Mutations at the interface of a nanobody with a DUF5655 domain-containing protein

The starting design is a nanobody that rests all three of its CDR loops against a DUF5655 domain-containing protein from Deltaproteobacteria. Structures are modelled, and each gain or loss of binding is computed rather than measured. Numbering is sequential along each chain and follows no antibody scheme.

Target sequence: MFTIDSEYLWLYNHRMRAVSLFGEKRLVTNRNEKDFAVVEIKIWKVPKSEYYQEGRKFSLFLVYLGEVVIGIDNHKPKGPHLHLGNKKVPYDFKDEETLLVDFWDLVRKAGFEP

Starting nanobody: QVQLQESGGGLVQSGGSLRLSCAASRNISDFFDMGWYRQAPGNQRELVASISFIGITDYVDSVKGRFTISRDIAENTVYLQMNSLNPEDTAVYYCKGWDIEGPGGYDYWGKGTQVTVSS

Predicted starting complex, target first:
């Protein structure tokens, strides 16, 4: 089955010079039930610009029962922010290692195990 | 201004049960998680049970199978049902909420309720 990554296509169509730093898609286990959530992580190094002042483009999501439960992304024009269900707050991006730690800590705190 | 108020503590004999309540002054679904902690004299405050904003729970090993955390969103209340109590469960029990909306996240604590289990 052929599937095109929409975020990759977006980067290509906007002629961005991006280098993938990290990518992962996997299941995580609900602590209480015998079901799963999906985690998808994408982190690129991109040229620093007005829109990507961090020199990074990233999206990290946990999806459970068809809903985004946790997200961290820096999609334009908002800059880095965190999604908790319908709630959104600014996210203080430091580096990709801290980003990954913060995301996985939230995943575990929400009740899922890698 | 967030206020958490515990109730339901008291004196109970070993093997007995108690139900603690934590009433919040605002919508409890606004907390990323809520939980119960306890502190016995001379000890550090320790996690007992937690419930995340989507309802997934966790427990410290010493209370698994005996304690149950739950919530009623409509009543803005989190509960701790404590069964098969023993003297080692004697402590002040605190309700905690964690909210990510504040700078760097905030822990909000109740004032605590005493639970005393006699032999």
């Amino acid at each position: 089955m052929f599937t095109i990554d929409s975020e990759y296509l977006w980067l290509y169509n906007h002629r961005m010079r991006a280098v993938s730093l990290f990518g992962e898609k996997r299941l995580v286990t609900n602590r209480n039930e015998k079901d799963f959530a999906v985690v998808e992580i994408k982190i690129w190094k991109v040229p620093k610009s007005e829109y990507y002042q961090e020199g990074r483009k990233f999206s990290l999501f946990l999806v459970y029962l068809g809903e985004v439960v946790i997200g961290i992304d820096n999609h334009k024009p908002k800059g880095p922010h965190l999604h908790l269900g319908n709630k959104k707050v600014p996210y203080d991006f430091k580096d990709e290692e801290t980003l990954l730690v913060d995301f996985w800590d939230l995943v575990r705190k929400a009740g899922f195990e890698p | 201004q967030v206020q958490l108020q515990e109730s339901g503590g008291g004196l109970v004999q070993s093997g007995g049960s108690l139900r603690l309540s934590c009433a919040a002054s605002r919508n409890i679904s606004d907390f990323f998680d809520m939980g119960w902690y306890r502190q016995a004299p001379g000890n550090q405050r320790e996690l007992v049970a937690s419930i995340s904003f989507i309802g997934i729970t966790d427990y410290v090993d010493s209370v698994k199978g005996r304690f149950t955390i739950s919530r009623d969103i409509a009543e803005n209340t989190v509960y701790l049902q404590m069964n098969s109590l023993n003297p080692e469960d004697t402590a002040v029990y605190y309700c905690k909420g964690w909210d990510i909306e504040g700078p760097g996240g905030y822990d909000y604590w109740g004032k605590g309720t005493q639970v005393t289990v006699s032999s």

In CDR1, Phe32 lies among target Ile70, Leu84, Leu106, Lys109 and Ala110, where strands meet a helix. In CDR2, Ser52 hydrogen-bonds to the target's Ala110 backbone, Phe53, Ile54 and Ile56 cover a patch including target Val69, Leu84 and Phe112, and Thr57 and Asp58 meet target Asn32 and Arg31. In CDR3, Trp98 and Ile100 contact target leucines, while Asp99 and Glu101 form salt bridges with target Lys87. Each step mutates the nanobody and is compared with the parent, the best design up to that point.

With Phe53Asn/Thr57Ala, predicted binding is much weaker. The variant cannot be placed reliably, so explanations rest on the parent's contacts. Asparagine is a small, polar substitute for a ring lying against target Val69 and Leu84, and alanine lacks the hydroxyl that threonine can offer target Asn32.

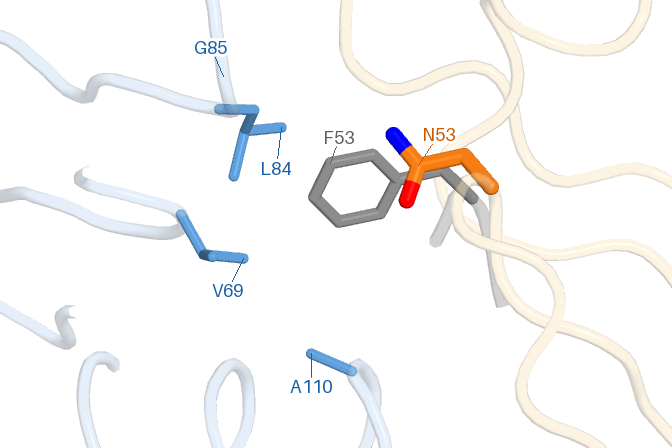
Phe53Asn, overlaid on the parent's pose near target Val69 and Leu84, with the old side chain gray, the new one orange and target residues blue. Throughout, dashed lines are the polar contacts of just the one model drawn; only those that persist from model to model count as bonds in the text.

Asp30Arg/Ser52Thr/Phe53Val is predicted to be very harmful, and no dependable complex emerges. Valine may fall short of the surface Phe53 covers, threonine adds a methyl beside the hydrogen bond to target Ala110, and arginine brings positive charge toward target Lys87.

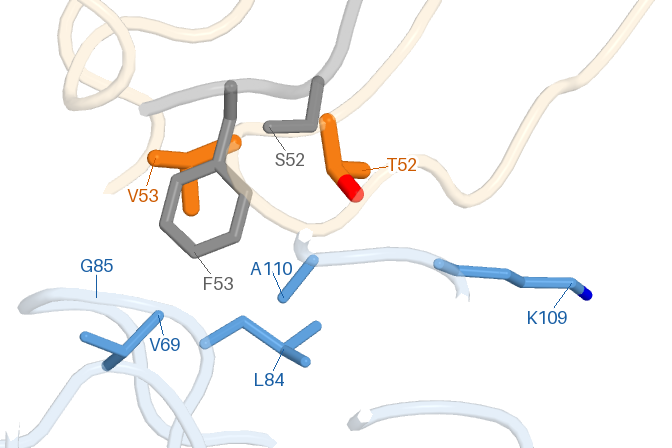
Phe53Val and Ser52Thr near target Val69, Leu84 and Ala110.

Phe32Tyr/Thr57Trp gives stronger predicted binding and becomes the parent. Tyr32 loses contact with target Ile70 but keeps the ring's other neighbours and gains a hydrogen bond to the target's Leu106 backbone. Trp57 preserves the hydrogen bonding to target Asn32 and also lies against that residue. Both plausibly extend existing interactions, though their contributions cannot be separated.

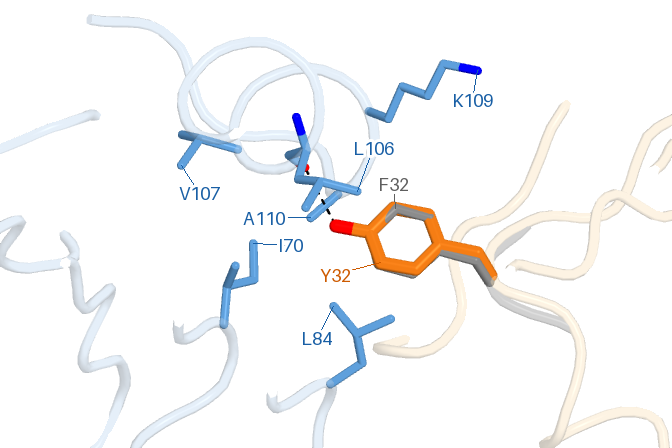
Phe32Tyr among target Ile70, Leu84, Leu106, Lys109 and Ala110.

Predicted binding is far weaker for Phe53Tyr/Ile54Leu/Gly55Val, whose position on the target is uncertain. Tyrosine brings a hydroxyl to a nonpolar patch, and leucine reshapes the contact with target Val69 and Phe112. Gly55 only grazes target Asn32, but valine there could restrict the CDR2 backbone.

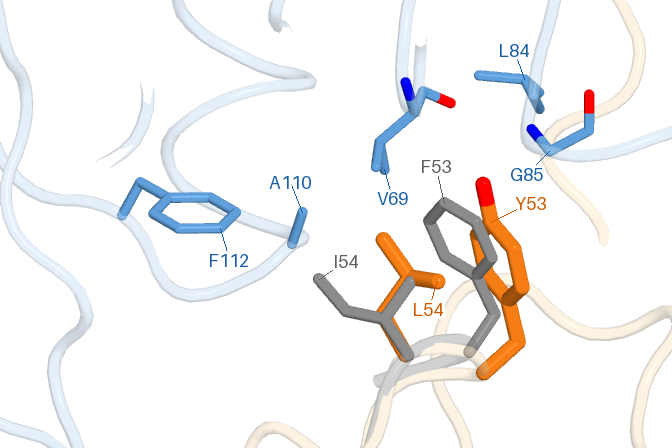
Phe53Tyr and Ile54Leu, overlaid on the parent's pose near target Val69, Leu84 and Phe112.

Phe53Tyr/Ile100Lys/Gly102Glu is also predicted to be very harmful, with no trustworthy binding mode. Besides the extra hydroxyl at 53, it places a charge where Ile100 meets target Leu82 and Leu84, probably a costly place to bury one. Gly102 has only marginal contact with target Pro90.

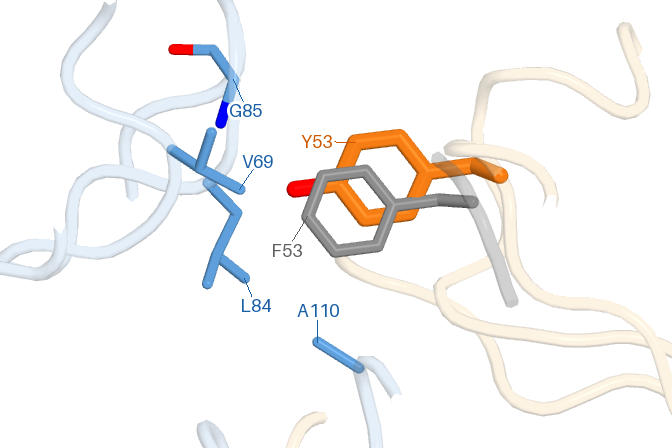
Phe53Tyr, overlaid on the parent's pose near target Val69 and Leu84.

Ser52Ile/Ile56Leu/Asp58Trp leaves predicted binding much weaker and the complex ill defined. Isoleucine cannot make serine's side-chain hydrogen bond to target Ala110, and tryptophan removes the parent's salt bridge with target Arg31. Leucine may also fit differently against target Asn30, Ala110, Gly111 and Phe112.

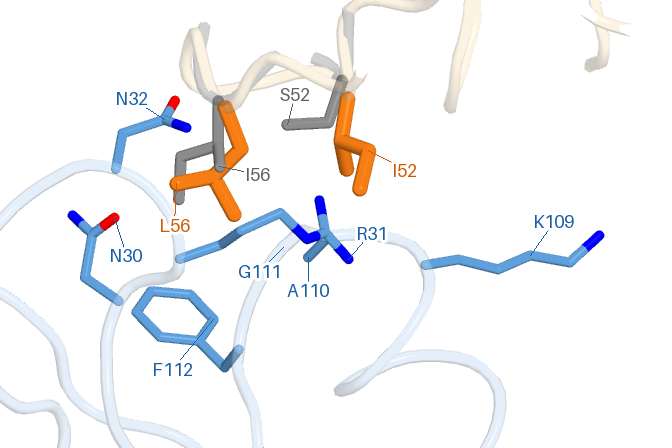
Ile56Leu and Ser52Ile, overlaid on the parent's pose near target Asn30, Ala110, Gly111 and Phe112.

For Tyr32Trp/Ile54Gln, predicted binding is again far weaker, and placement is unreliable. The larger indole may not fit where tyrosine hydrogen-bonds to the target's Leu106 backbone, while glutamine sets a polar amide against target Val69 and Phe112.

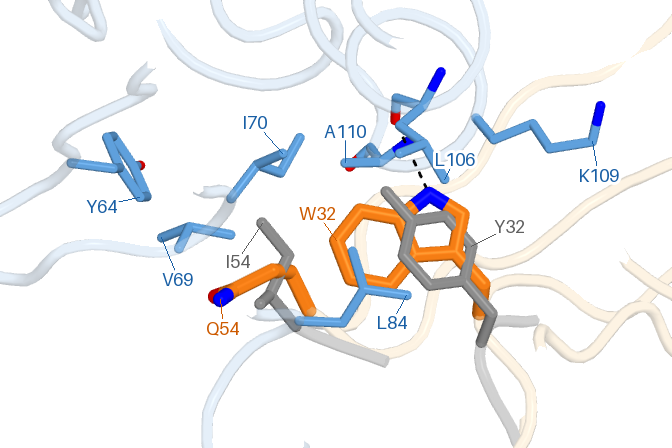
Tyr32Trp and Ile54Gln near target Val69, Leu84, Leu106 and Ala110.

Phe53Thr/Gly102Thr is predicted to be strongly harmful and yields no convincing complex. Threonine at 53 offers target Val69 and Leu84 much less nonpolar surface, and at 102 it may stiffen CDR3 near target Pro90.

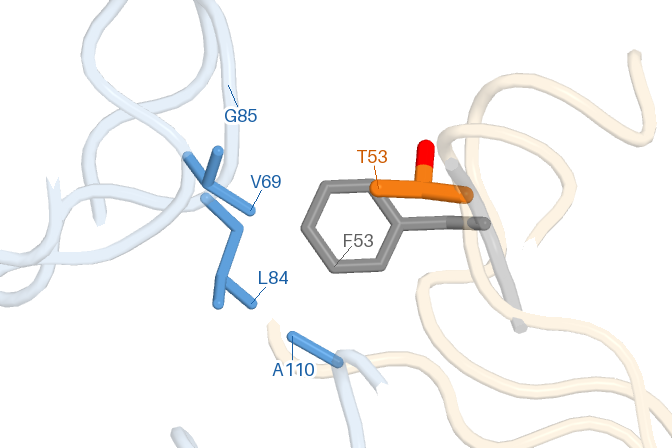
Phe53Thr near target Val69 and Leu84.

Asp33Val/Asp58Asn/Pro103Gly is predicted to be helpful and is carried forward as the parent. Asn58 stays against target Arg31 without the salt bridge, which is therefore dispensable in this combination. Val33 and Gly103 lightly brush target Lys109 and Pro90, respectively, where their predecessors had no lasting contact. These small differences do not explain the gain. Glycine may let CDR3 settle differently, since Ile100 in this design also reaches target Leu106 and hydrogen-bonds through its backbone to target Lys87.

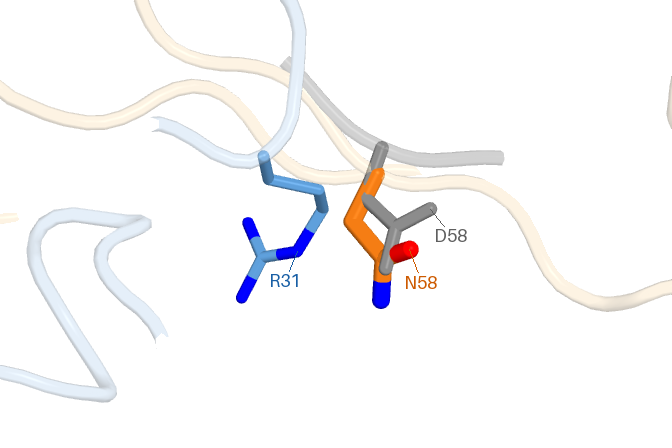
Asp58Asn beside target Arg31.

With Asp30Glu/Ile56Arg, predicted binding is much weaker. Glu30, like the aspartate, hardly engages target Lys87. Arg56 keeps contact with target Phe112 but leaves Asn30, Ala110 and Gly111, forming salt bridges with target Glu33 and Asp35 and a hydrogen bond to target Tyr64. Its neighbours shift too: Trp57 loses contacts with target Asn32 and meets target Glu33, while Asn58 leaves target Arg31 to hydrogen-bond with target Asn32. The new polar interactions apparently do not repay the disturbance to CDR2.

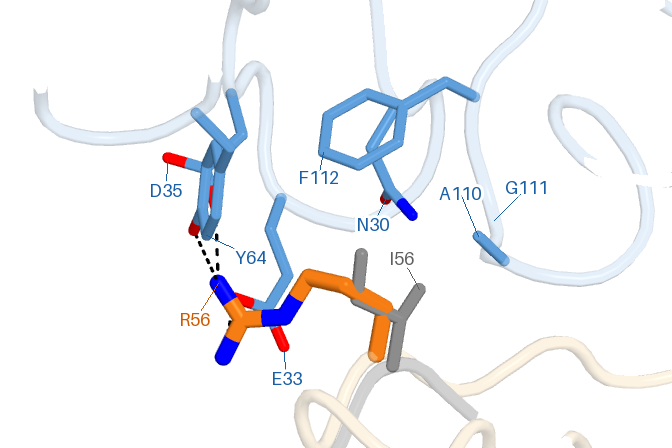
Ile56Arg near target Glu33, Asp35, Tyr64 and Phe112.

Ser52Phe/Asn58Ser/Gly103Tyr is predicted to be very harmful, leaving the binding mode unresolved. Phenylalanine removes the hydroxyl facing target Ala110 and probably crowds the site. Serine has less reach toward target Arg31, and tyrosine adds bulk near target Pro90.

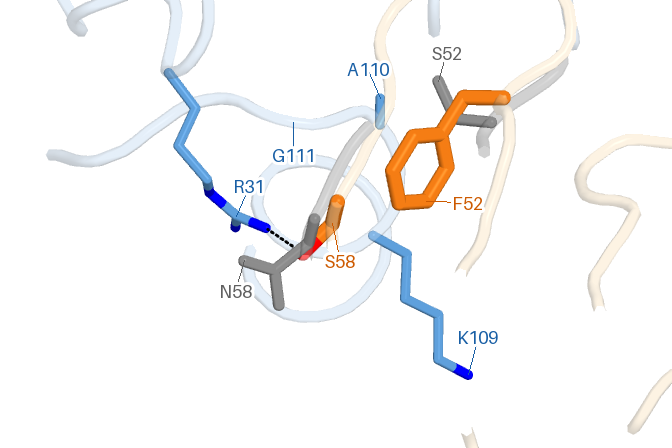
Ser52Phe and Asn58Ser near target Ala110 and Arg31.

Ser52Leu/Gly103Arg likewise gives far weaker predicted binding and no reliable placement. Leucine forfeits the hydrogen bond to target Ala110, and arginine replaces a flexible glycine with a long, positive side chain. Either could be responsible.

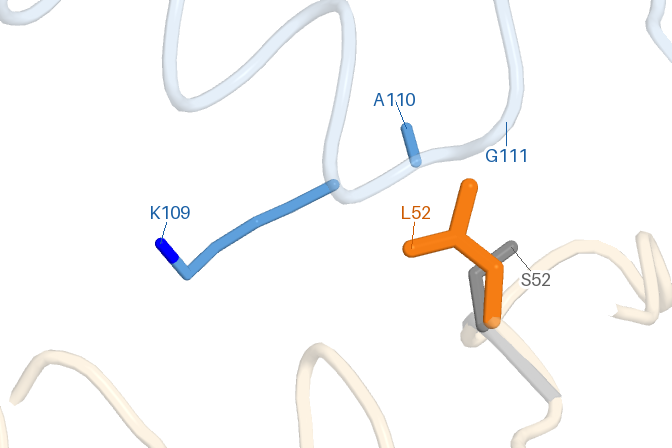
Ser52Leu, overlaid on the parent's pose near target Lys109, Ala110 and Gly111.

Predicted binding is much weaker with Phe53Lys/Trp57Thr, and the complex is poorly determined. Threonine gives up tryptophan's broader contact with target Asn32, but it served in the starting design, so the charge introduced beside target Val69 is the likelier cause.

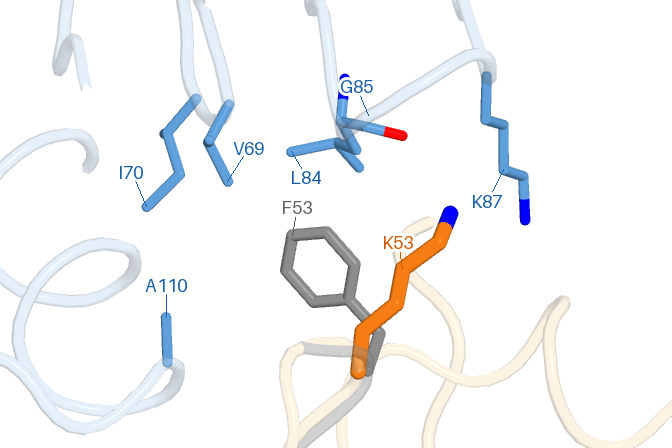
Phe53Lys, overlaid on the parent's pose near target Val69, Leu84 and Lys87.

Asp30Glu/Phe53Pro/Ile100Ser is predicted to be severely harmful, with no stable placement on the target. Glutamate conserves a peripheral charge, but proline removes the aromatic ring from target Val69 and constrains CDR2. Serine would leave target Leu82, Leu84 and Leu106 poorly covered.

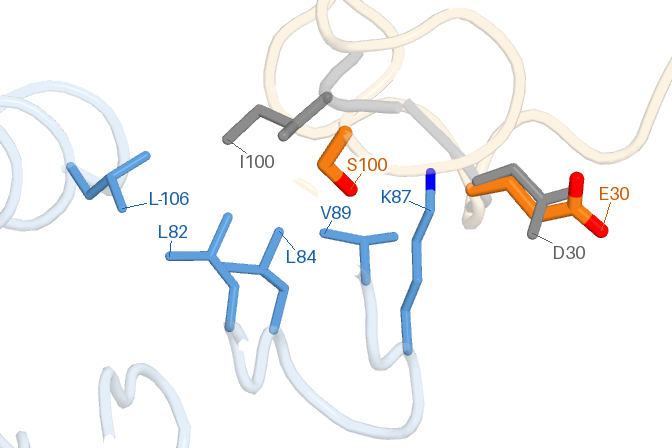
Ile100Ser and Asp30Glu, overlaid on the parent's pose near target Leu82, Leu84, Lys87 and Leu106.

For Tyr32Gln/Ser52Asp/Gly103Pro, predicted binding is far weaker and the orientation is in doubt. Glutamine withdraws the ring from target Leu84 and Leu106, and aspartate, unlike serine, cannot normally donate a hydrogen bond to a backbone carbonyl such as that of target Ala110. Proline at 103 was accommodated earlier and is less suspect.

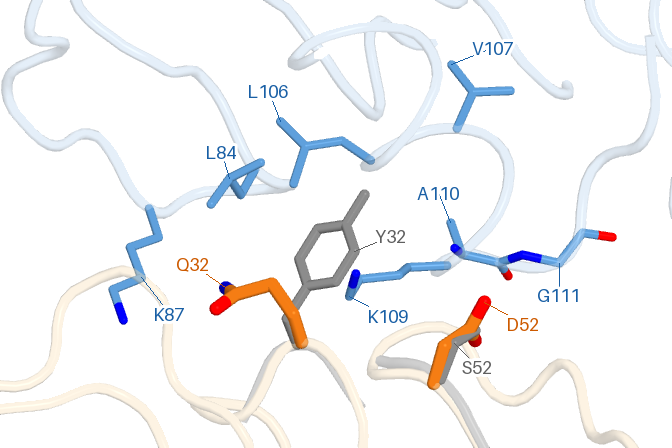
Tyr32Gln and Ser52Asp, overlaid on the parent's pose near target Leu84, Leu106 and Ala110.

Asp30Arg/Tyr32Phe/Ile54Met is predicted to be very harmful. Arg30 sits close to target Lys87, where the like charges probably repel. Phe32 regains target Ile70 but loses the hydrogen bond to target Leu106. Met54 keeps target Val69 and trades target Phe112 for Tyr64, while Ile56 slips off target Ala110. Several costs may add up here.

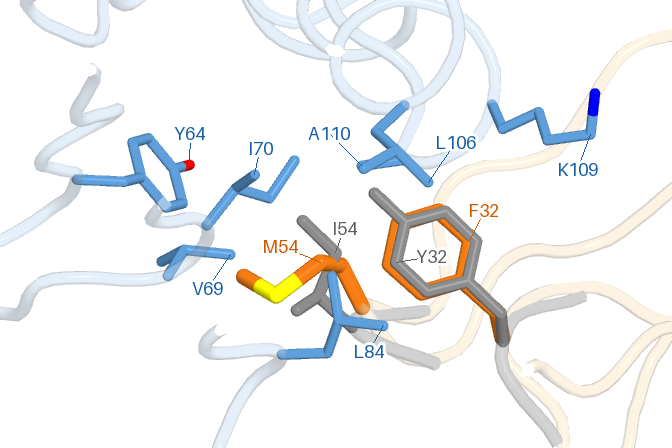
Tyr32Phe and Ile54Met near target Tyr64, Val69, Ile70 and Leu106.

Asp30Tyr/Tyr32Trp/Ile56Val gives much weaker predicted binding, without a credible complex. Tyrosine removes the negative charge near target Lys87, tryptophan may overfill the site beside target Leu106, and the shorter valine would cover less of the target's Ala110 to Phe112 stretch.

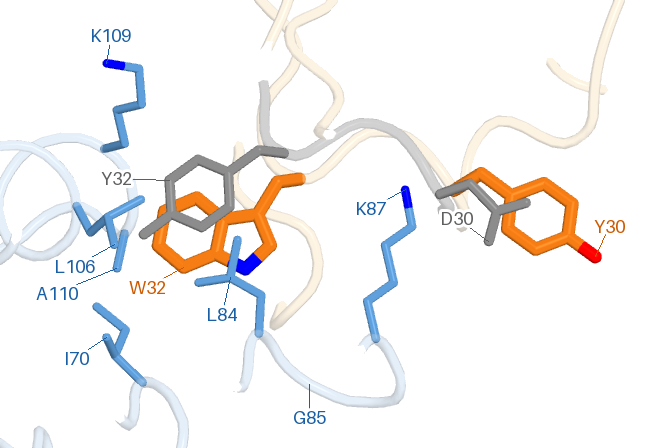
Tyr32Trp and Asp30Tyr near target Leu84, Lys87 and Leu106.

The best design overall is Phe32Tyr/Asp33Val/Thr57Trp/Asp58Asn/Pro103Gly. Its predicted binding is much stronger than that of the starting nanobody, although the modelled interface carries only moderate confidence.

Final nanobody: QVQLQESGGGLVQSGGSLRLSCAASRNISDFYVMGWYRQAPGNQRELVASISFIGIWNYVDSVKGRFTISRDIAENTVYLQMNSLNPEDTAVYYCKGWDIEGGGGYDYWGKGTQVTVSS

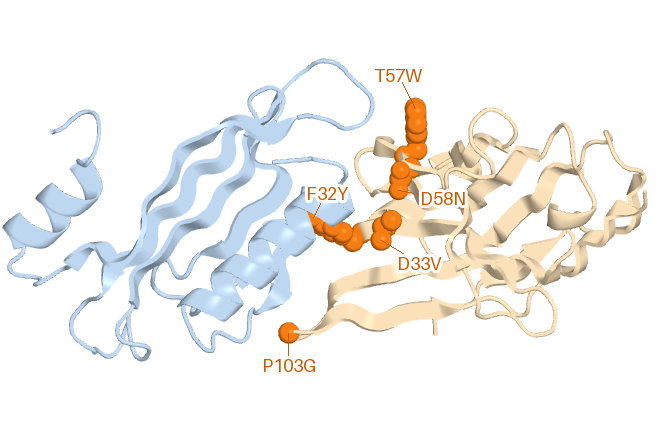
The final complex, with the target pale blue, the nanobody pale orange and side chains that differ from the start as orange spheres.

Because every step combines mutations, preferences at single positions are inferences. The predictions favor a nonpolar core: nanobody Phe53, Ile54 and Ile56 over target Val69 and Ala110 to Phe112, Trp98 against target Leu106 and Lys109, and Ile100 against target Leu82, Leu84 and Leu106. They also favor hydrogen bonds to the target backbone, from tyrosine at nanobody position 32 to Leu106 and from a small serine at 52 to Ala110. At the rim, the favored design has Trp57 against target Asn32, Asn58 against target Arg31 and Asp99 paired with target Lys87, supported by Val33 and a flexible Gly103.

The predictions disfavor enlarging Ser52, putting polar or charged side chains in the nonpolar core, placing tryptophan at nanobody position 32, and bringing positive charge near target Lys87. Shape appears to matter as much as hydrophobicity, since every variant altering Ser52, Phe53, Ile54 or Ile56, even conservatively, is predicted to bind far more weakly.